User: The target is a putative bacterial acyl-CoA thioester hydrolase: MSLPAKRIRDSQATLSQLMHLADANPLGNIHGGAVMRLVDEVGGVCAARHVGRPVVTVAIDSMSFHSPIFVGNLVTVRASLNYVGRTSMEVGVRVEAEDVLTGACTHTNSAYLVYVAKDENGEPVEVPPLLAETPEEERRMAEGKLRQEERVRRRRARESRQQS

The starting design is a 77-residue minibinder: GELVELSIVVDGELTEELLADIAVFLLYIAFGHQDLYKDENKNIYNEKDELVMSLKGVDPEELAEKLKDIEFIYKKN

Predicted structure:
């Protein structure tokens, strides 16, 4: 019996965090590592909400760094599912930094993260199908499918090199 | 077993500090979200204080090759 589909909006996750000196280099720029951990954490919450199971990160694709983030910025991380396969889920994550004194917001980072749901034995488990409700969600799903196909091709090519 | 592909595309200036942060983050993911820490000499340790990787004296190109060599696949236990 197939799992019932879930809407993209049912699993969306958002986190906002005020960035502190402890996260910064001496120039006041927030370390990329702090941002990357937030991205993975919020993306993992999104994937886990969809499947109701623990998830593991299996790929991080195209993580970009567009502009610096500074101490005192309010950083907001938004995660939403793009595409699901049988056991895998691609989450799109966006990061914005707000200067709370001026209200200026900038898009600082984006990434695609792939998670796999795990059962109690640590084996991959099937995830619910994903329902797109808008043309934009349909476009993101189609693009996510293409990215996943590219990832599978890369994995197969790498496995062939390791076997020879 | 199931392989985990970890690849990060950096769009912008790749400083030595950012590259080290990426390396620590990739290792954190590869070890199943186990906390790692680094010292002032860019030695990376796990929670048991065991050395996982040394980045001291590694230039950006050499670090990128180390990341490629450990472009690691999460293996199911």

Where do they meet?

Model: The binder's first strand pairs with a target strand around V58 and I60. Its first helix lies across target M36, R37 and D40, with binder F25 in the middle. All structures and binding effects here are computed, not measured.

User: Is the binder worse than the starting design after E2R, E5S and K68D?

Model: No, it is predicted to bind better. Binder positions 2 and 5 give up salt bridges to target K118 and R154, but E71 picks up R154. The backbone bond at position 5 moves from target V58 to I60, and binder S7 and D11 gain contacts. Strand pairing may improve, though no single mutation can be credited. All three carry forward, and each new design builds on the best design so far.

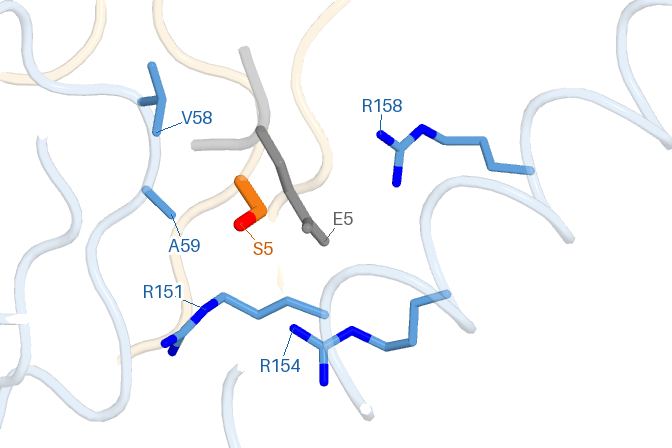
E5S near target V58 and R154, with the old side chain gray, the new one orange and target residues blue. Throughout, dashed lines are the polar contacts of just the one model drawn; some don't hold up in repeat predictions, and the text doesn't count them.

User: Up, down or flat: how do L6E, Y28D and E71D affect binding?

Model: Down sharply in the prediction, with no reliable placement of the binder. L6 and Y28 had rested against target I60 and R37, while E71 paired with R154 and R158. Acids probably replace that packing poorly, and aspartate has less reach than glutamate.

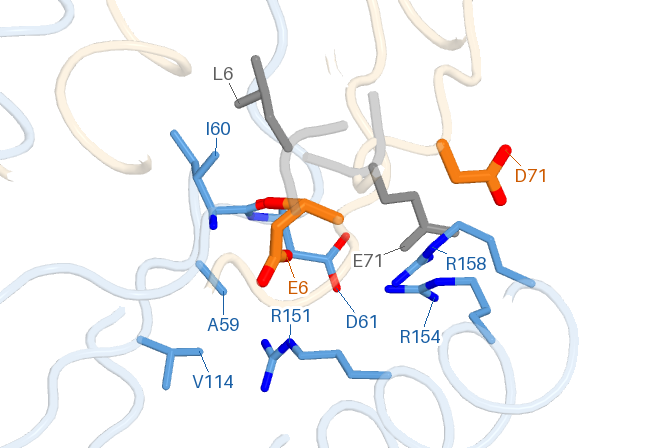
L6E and E71D with target I60, R154 and R158.

User: What do R2A, L18F and I22Y do to the strength of the complex?

Model: They greatly weaken the modelled complex, leaving its arrangement uncertain. Binder R2 only grazed the target, but helix residues L18 and I22 met target F65 and M36, where aromatic rings may be too bulky.

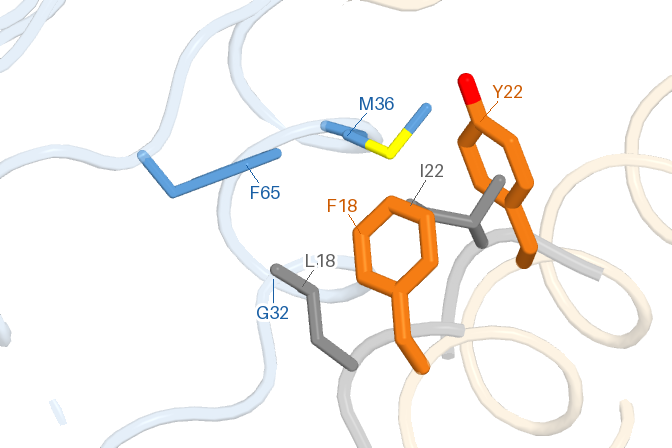
I22Y and L18F with target M36 and F65.

User: Would V9P, F25W and I29S be a gain or a loss?

Model: A large predicted loss, with no dependable pose. Binder V9 made backbone bonds to target M63 and F65, and proline lacks the amide hydrogen for such pairing. The helix mutations also alter packing around target D40, so the cause could be shared.

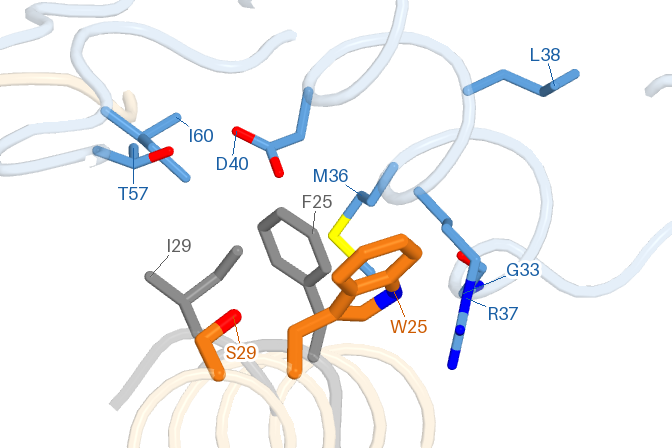
F25W and I29S laid onto the earlier design's pose, near target M36, D40 and T57.

User: What is the impact of R2E, S5E and L6P on binding strength?

Model: Predicted strength decreases steeply, and the binder's position is unresolved. The first two restore starting residues, possibly undoing the earlier gain. Proline replaces a leucine touching target I60 and could distort the pairing strand.

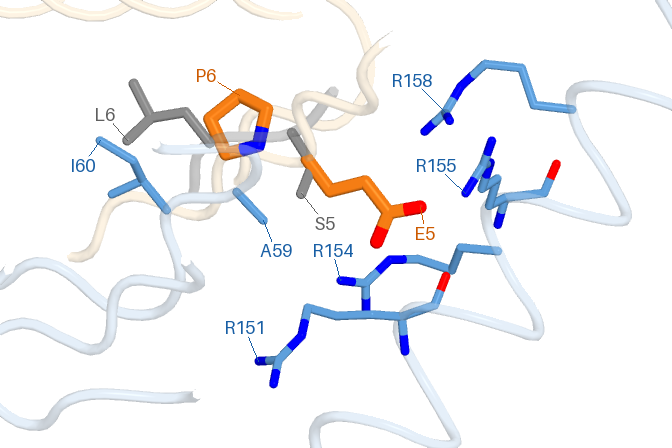
S5E and L6P with target A59, I60 and R154.

User: Evaluate V9N, V10K and D35Y: better, worse or equivalent?

Model: A worse binder, as modelled. Binder N9 keeps the backbone bonds and K10 leans on target F65, but loop residue 35 loses its salt bridge to target R37. Binder D11 also lets go of target F65 and H66. Either loss could matter.

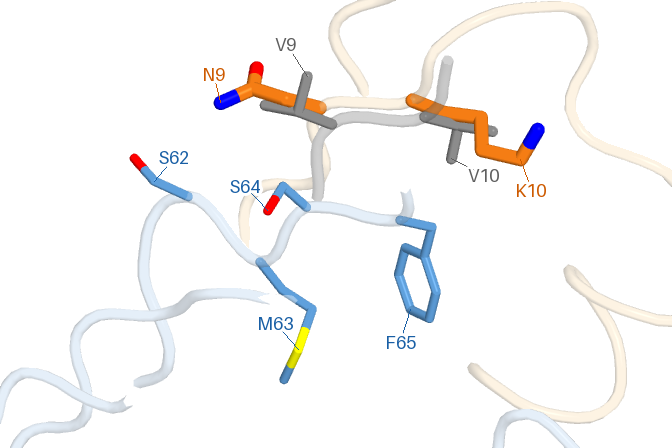
V9N and V10K with target S62 through F65.

User: Is the binder worse after S7F than the best design so far?

Model: Yes, it is predicted to bind far worse, with no trustworthy pose. Binder S7 made backbone bonds to target I60, S62 and M63, plus a side-chain bond to the S62 backbone. Phenylalanine removes the hydroxyl and probably crowds the paired strands.

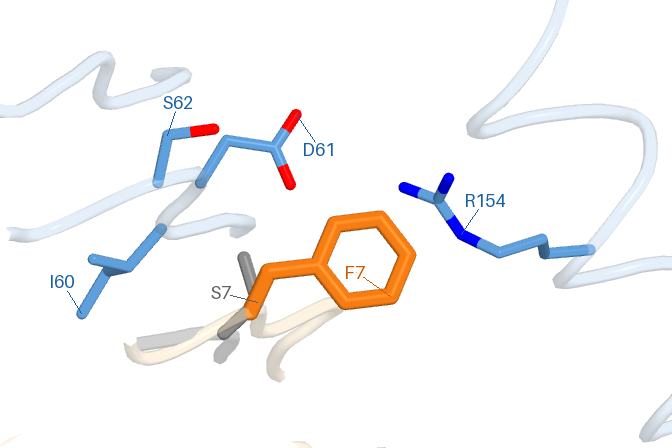
S7F with target I60, D61 and S62.

User: Up, down or flat for F25W alone?

Model: Down, the prediction says. Tryptophan keeps the contacts with target M36, R37, D40 and I60 and adds a hydrogen bond to the M36 backbone. However, binder I29 loses target D40, suggesting that the larger ring nudges the helix.

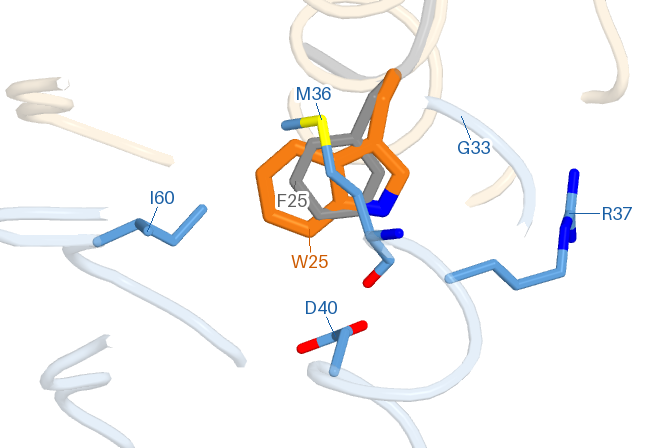
F25W with target M36, R37, D40 and I60.

User: What do R2E, S7L and D59T do to the complex?

Model: They are expected to weaken it. Binder position 2 still only brushes the target, and 59 makes no lasting contact. L7 touches target D61 but loses the hydroxyl bond and the backbone bond to M63, making it the likeliest cause.

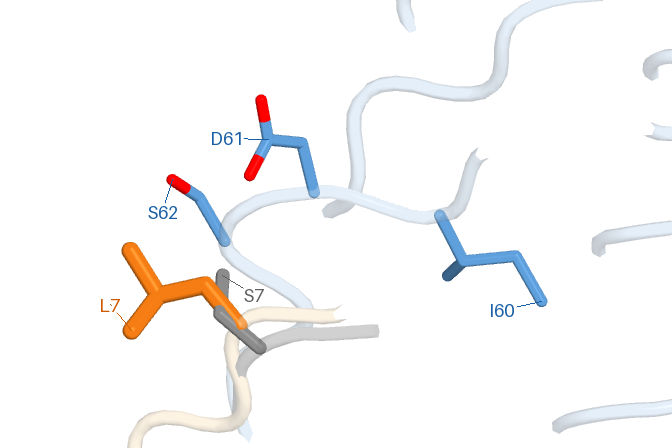
S7L with target I60, D61 and S62.

User: Would L6A be a gain or a loss?

Model: A predicted gain, so it carries forward. Alanine still touches target I60, while binder V9, F25 and D68 gain contacts with target S64, M63 and R158, respectively. The smaller side chain may let strand and helix settle closer.

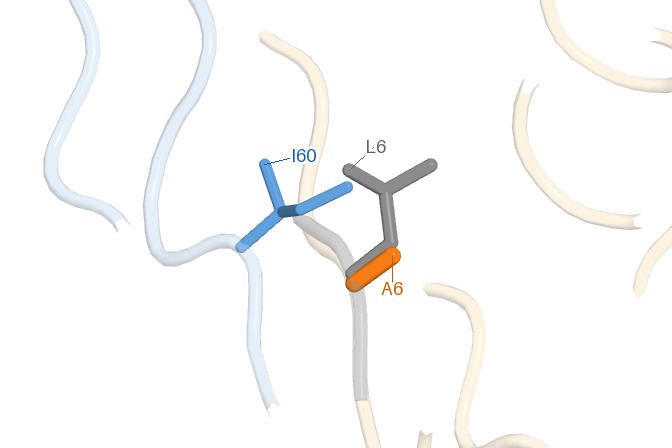
L6A with target I60.

User: How does D11S affect binding strength?

Model: Predicted strength is essentially unaffected. This loop residue keeps its backbone bond to target F65 but loses contact with H66, which therefore seems dispensable. The best design so far keeps D11.

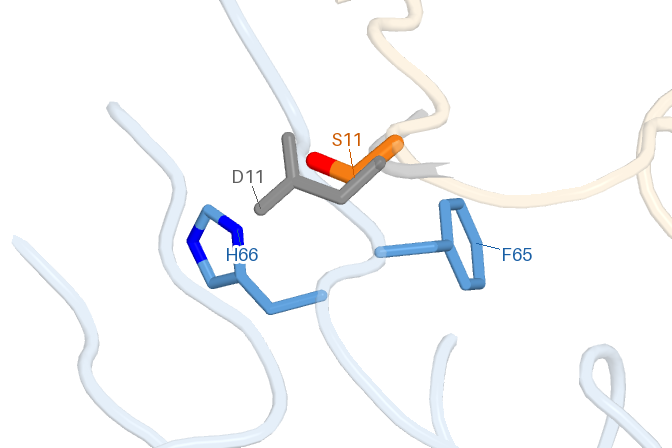
D11S with target F65 and H66.

User: Is S7G better, worse or equivalent?

Model: A much worse binder in the model. Position 7 loses its backbone bond to target I60 and its side-chain bond, which in the best design so far goes to D61. The pose shifts, and binder L3 leaves target V58, A59 and I60. Smallness is apparently not enough: glycine lacks the hydroxyl and may loosen the strand.

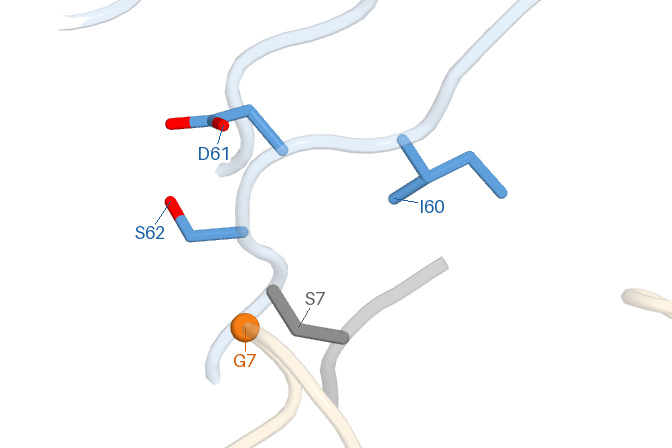
S7G with target I60, D61 and S62.

User: Is the binder worse after R2K, V4Y and F25K?

Model: Yes, its predicted binding is far worse. Binder K2 makes no lasting contact, and Y4 trades a backbone bond to target V58 for packing. K25 forms a salt bridge with target D40 but loses R37 and M63. Charge pairing seems a poor substitute for the ring's broad coverage, though the mutations are not separated.

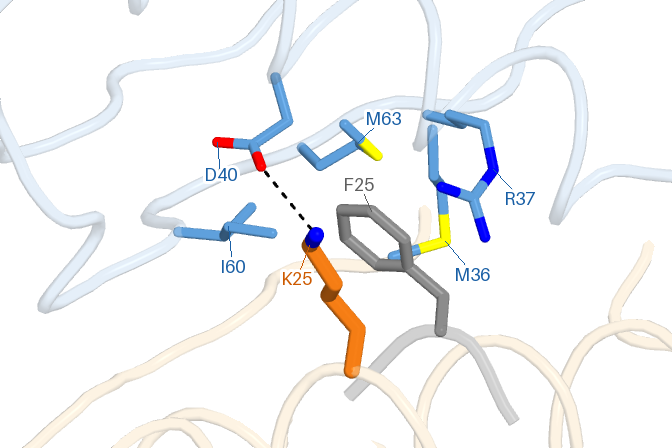
F25K with target M36, R37, D40, I60 and M63.

User: Up, down or flat for L3Y, S7R and F25H?

Model: Far down, as computed. Binder Y3 leaves the target strand for R158. Binder R7 pairs with target D61 but approaches the like-charged R154, and H25 bonds to target D40 while losing I60 and M63. The new polar bonds probably cannot repay the lost hydrophobic packing.

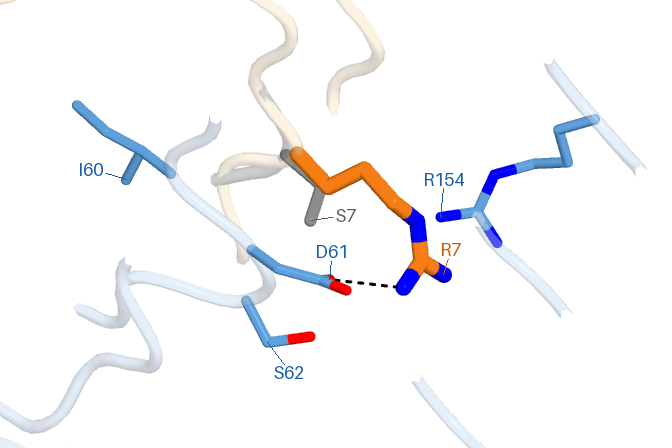
S7R with target D61 and R154.

User: What do S7L, D21N and I70D do to the complex?

Model: They weaken it greatly in the prediction, and no convincing pose emerges. Binder D21 had bonded to the target G32 backbone, and I70 skimmed target R158. Losing the S7 hydroxyl again is a plausible cause, but the others may contribute.

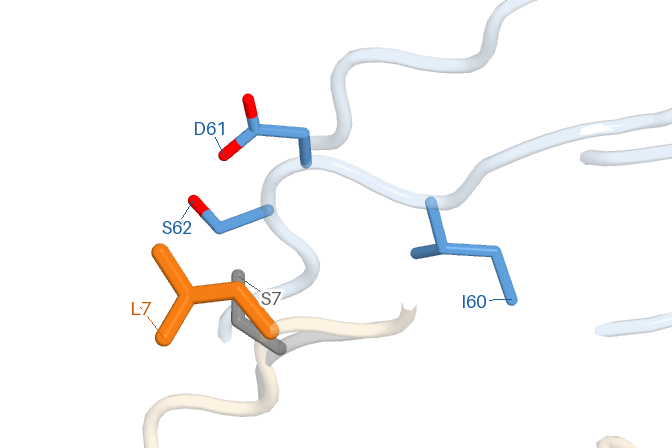
S7L with target I60, D61 and S62.

User: Would V9N, D21E and D35E be a gain or a loss?

Model: A predicted gain, and all three carry forward. Binder N9 keeps its backbone pairing and adds a hydrogen bond to target S64. The longer E21 reaches target H31 in place of G32, and E35 preserves the R37 salt bridge. V9N also appeared in a weaker design, so its value may depend on the accompanying mutations.

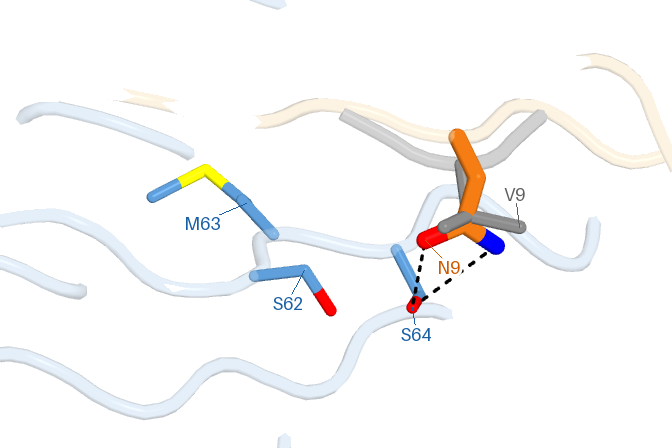
V9N with target S62, M63 and S64.

User: What is the impact of N9W, F25I and E35Q?

Model: Predicted binding strength decreases sharply, with no reliable placement. Tryptophan replaces the amide that bonded to target S64, isoleucine removes the central ring, and neutral glutamine cannot form a salt bridge with target R37. Any of these could contribute.

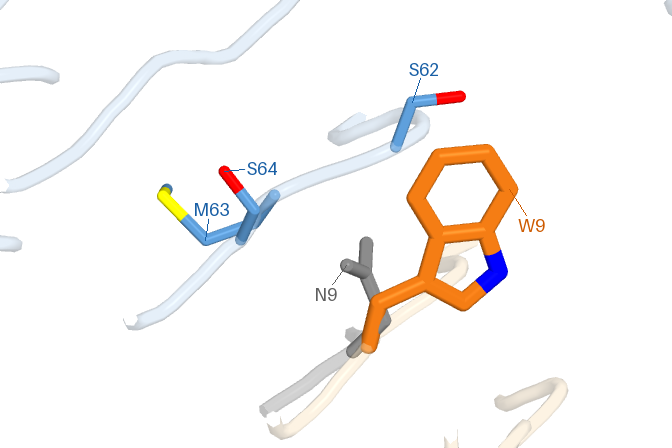
N9W with target S62, M63 and S64.

User: Which design is best overall?

Model: The one combining E2R, E5S, L6A, V9N, D21E, D35E and K68D. It has a confidently modelled interface and is predicted to bind far better than the start: GRLVSASINVDGELTEELLAEIAVFLLYIAFGHQELYKDENKNIYNEKDELVMSLKGVDPEELAEKLDDIEFIYKKN

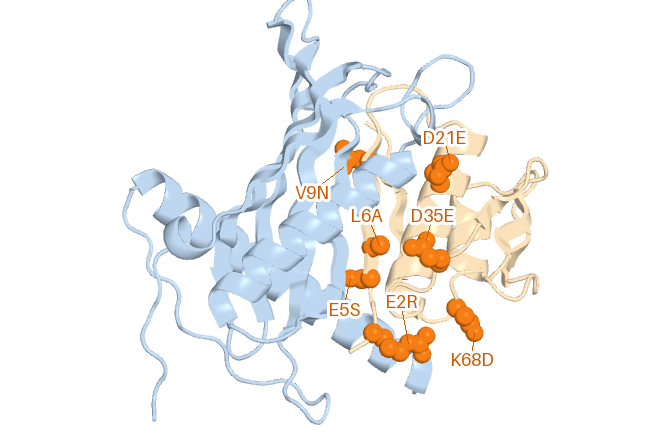
The final complex, with the target pale blue, the binder pale orange and side chains that differ from the start as orange spheres.

User: What does this target want from a binder?

Model: The predictions favor unbroken backbone pairing between binder residues 4 to 11 and the target stretch from V58 to F65. Along it, they prefer alanine to leucine at 6, and serine at 7, where every design with a replacement fares worse.

On the binder helix, they favor phenylalanine at 25, covering target M36, R37, D40, I60 and M63, with L18, I22, Y28 and I29 packing around it. At the edges, the best design has N9 bonding to target S64, E21 to H31, H33 to D40 and an acid at 35 to R37, though none is tested alone.

The predictions argue against glycine or bulk at 7 and tryptophan at 25. Less directly, they disfavor proline in the strand, larger rings at 18 and 22, and trading hydrophobic packing for an extra polar bond.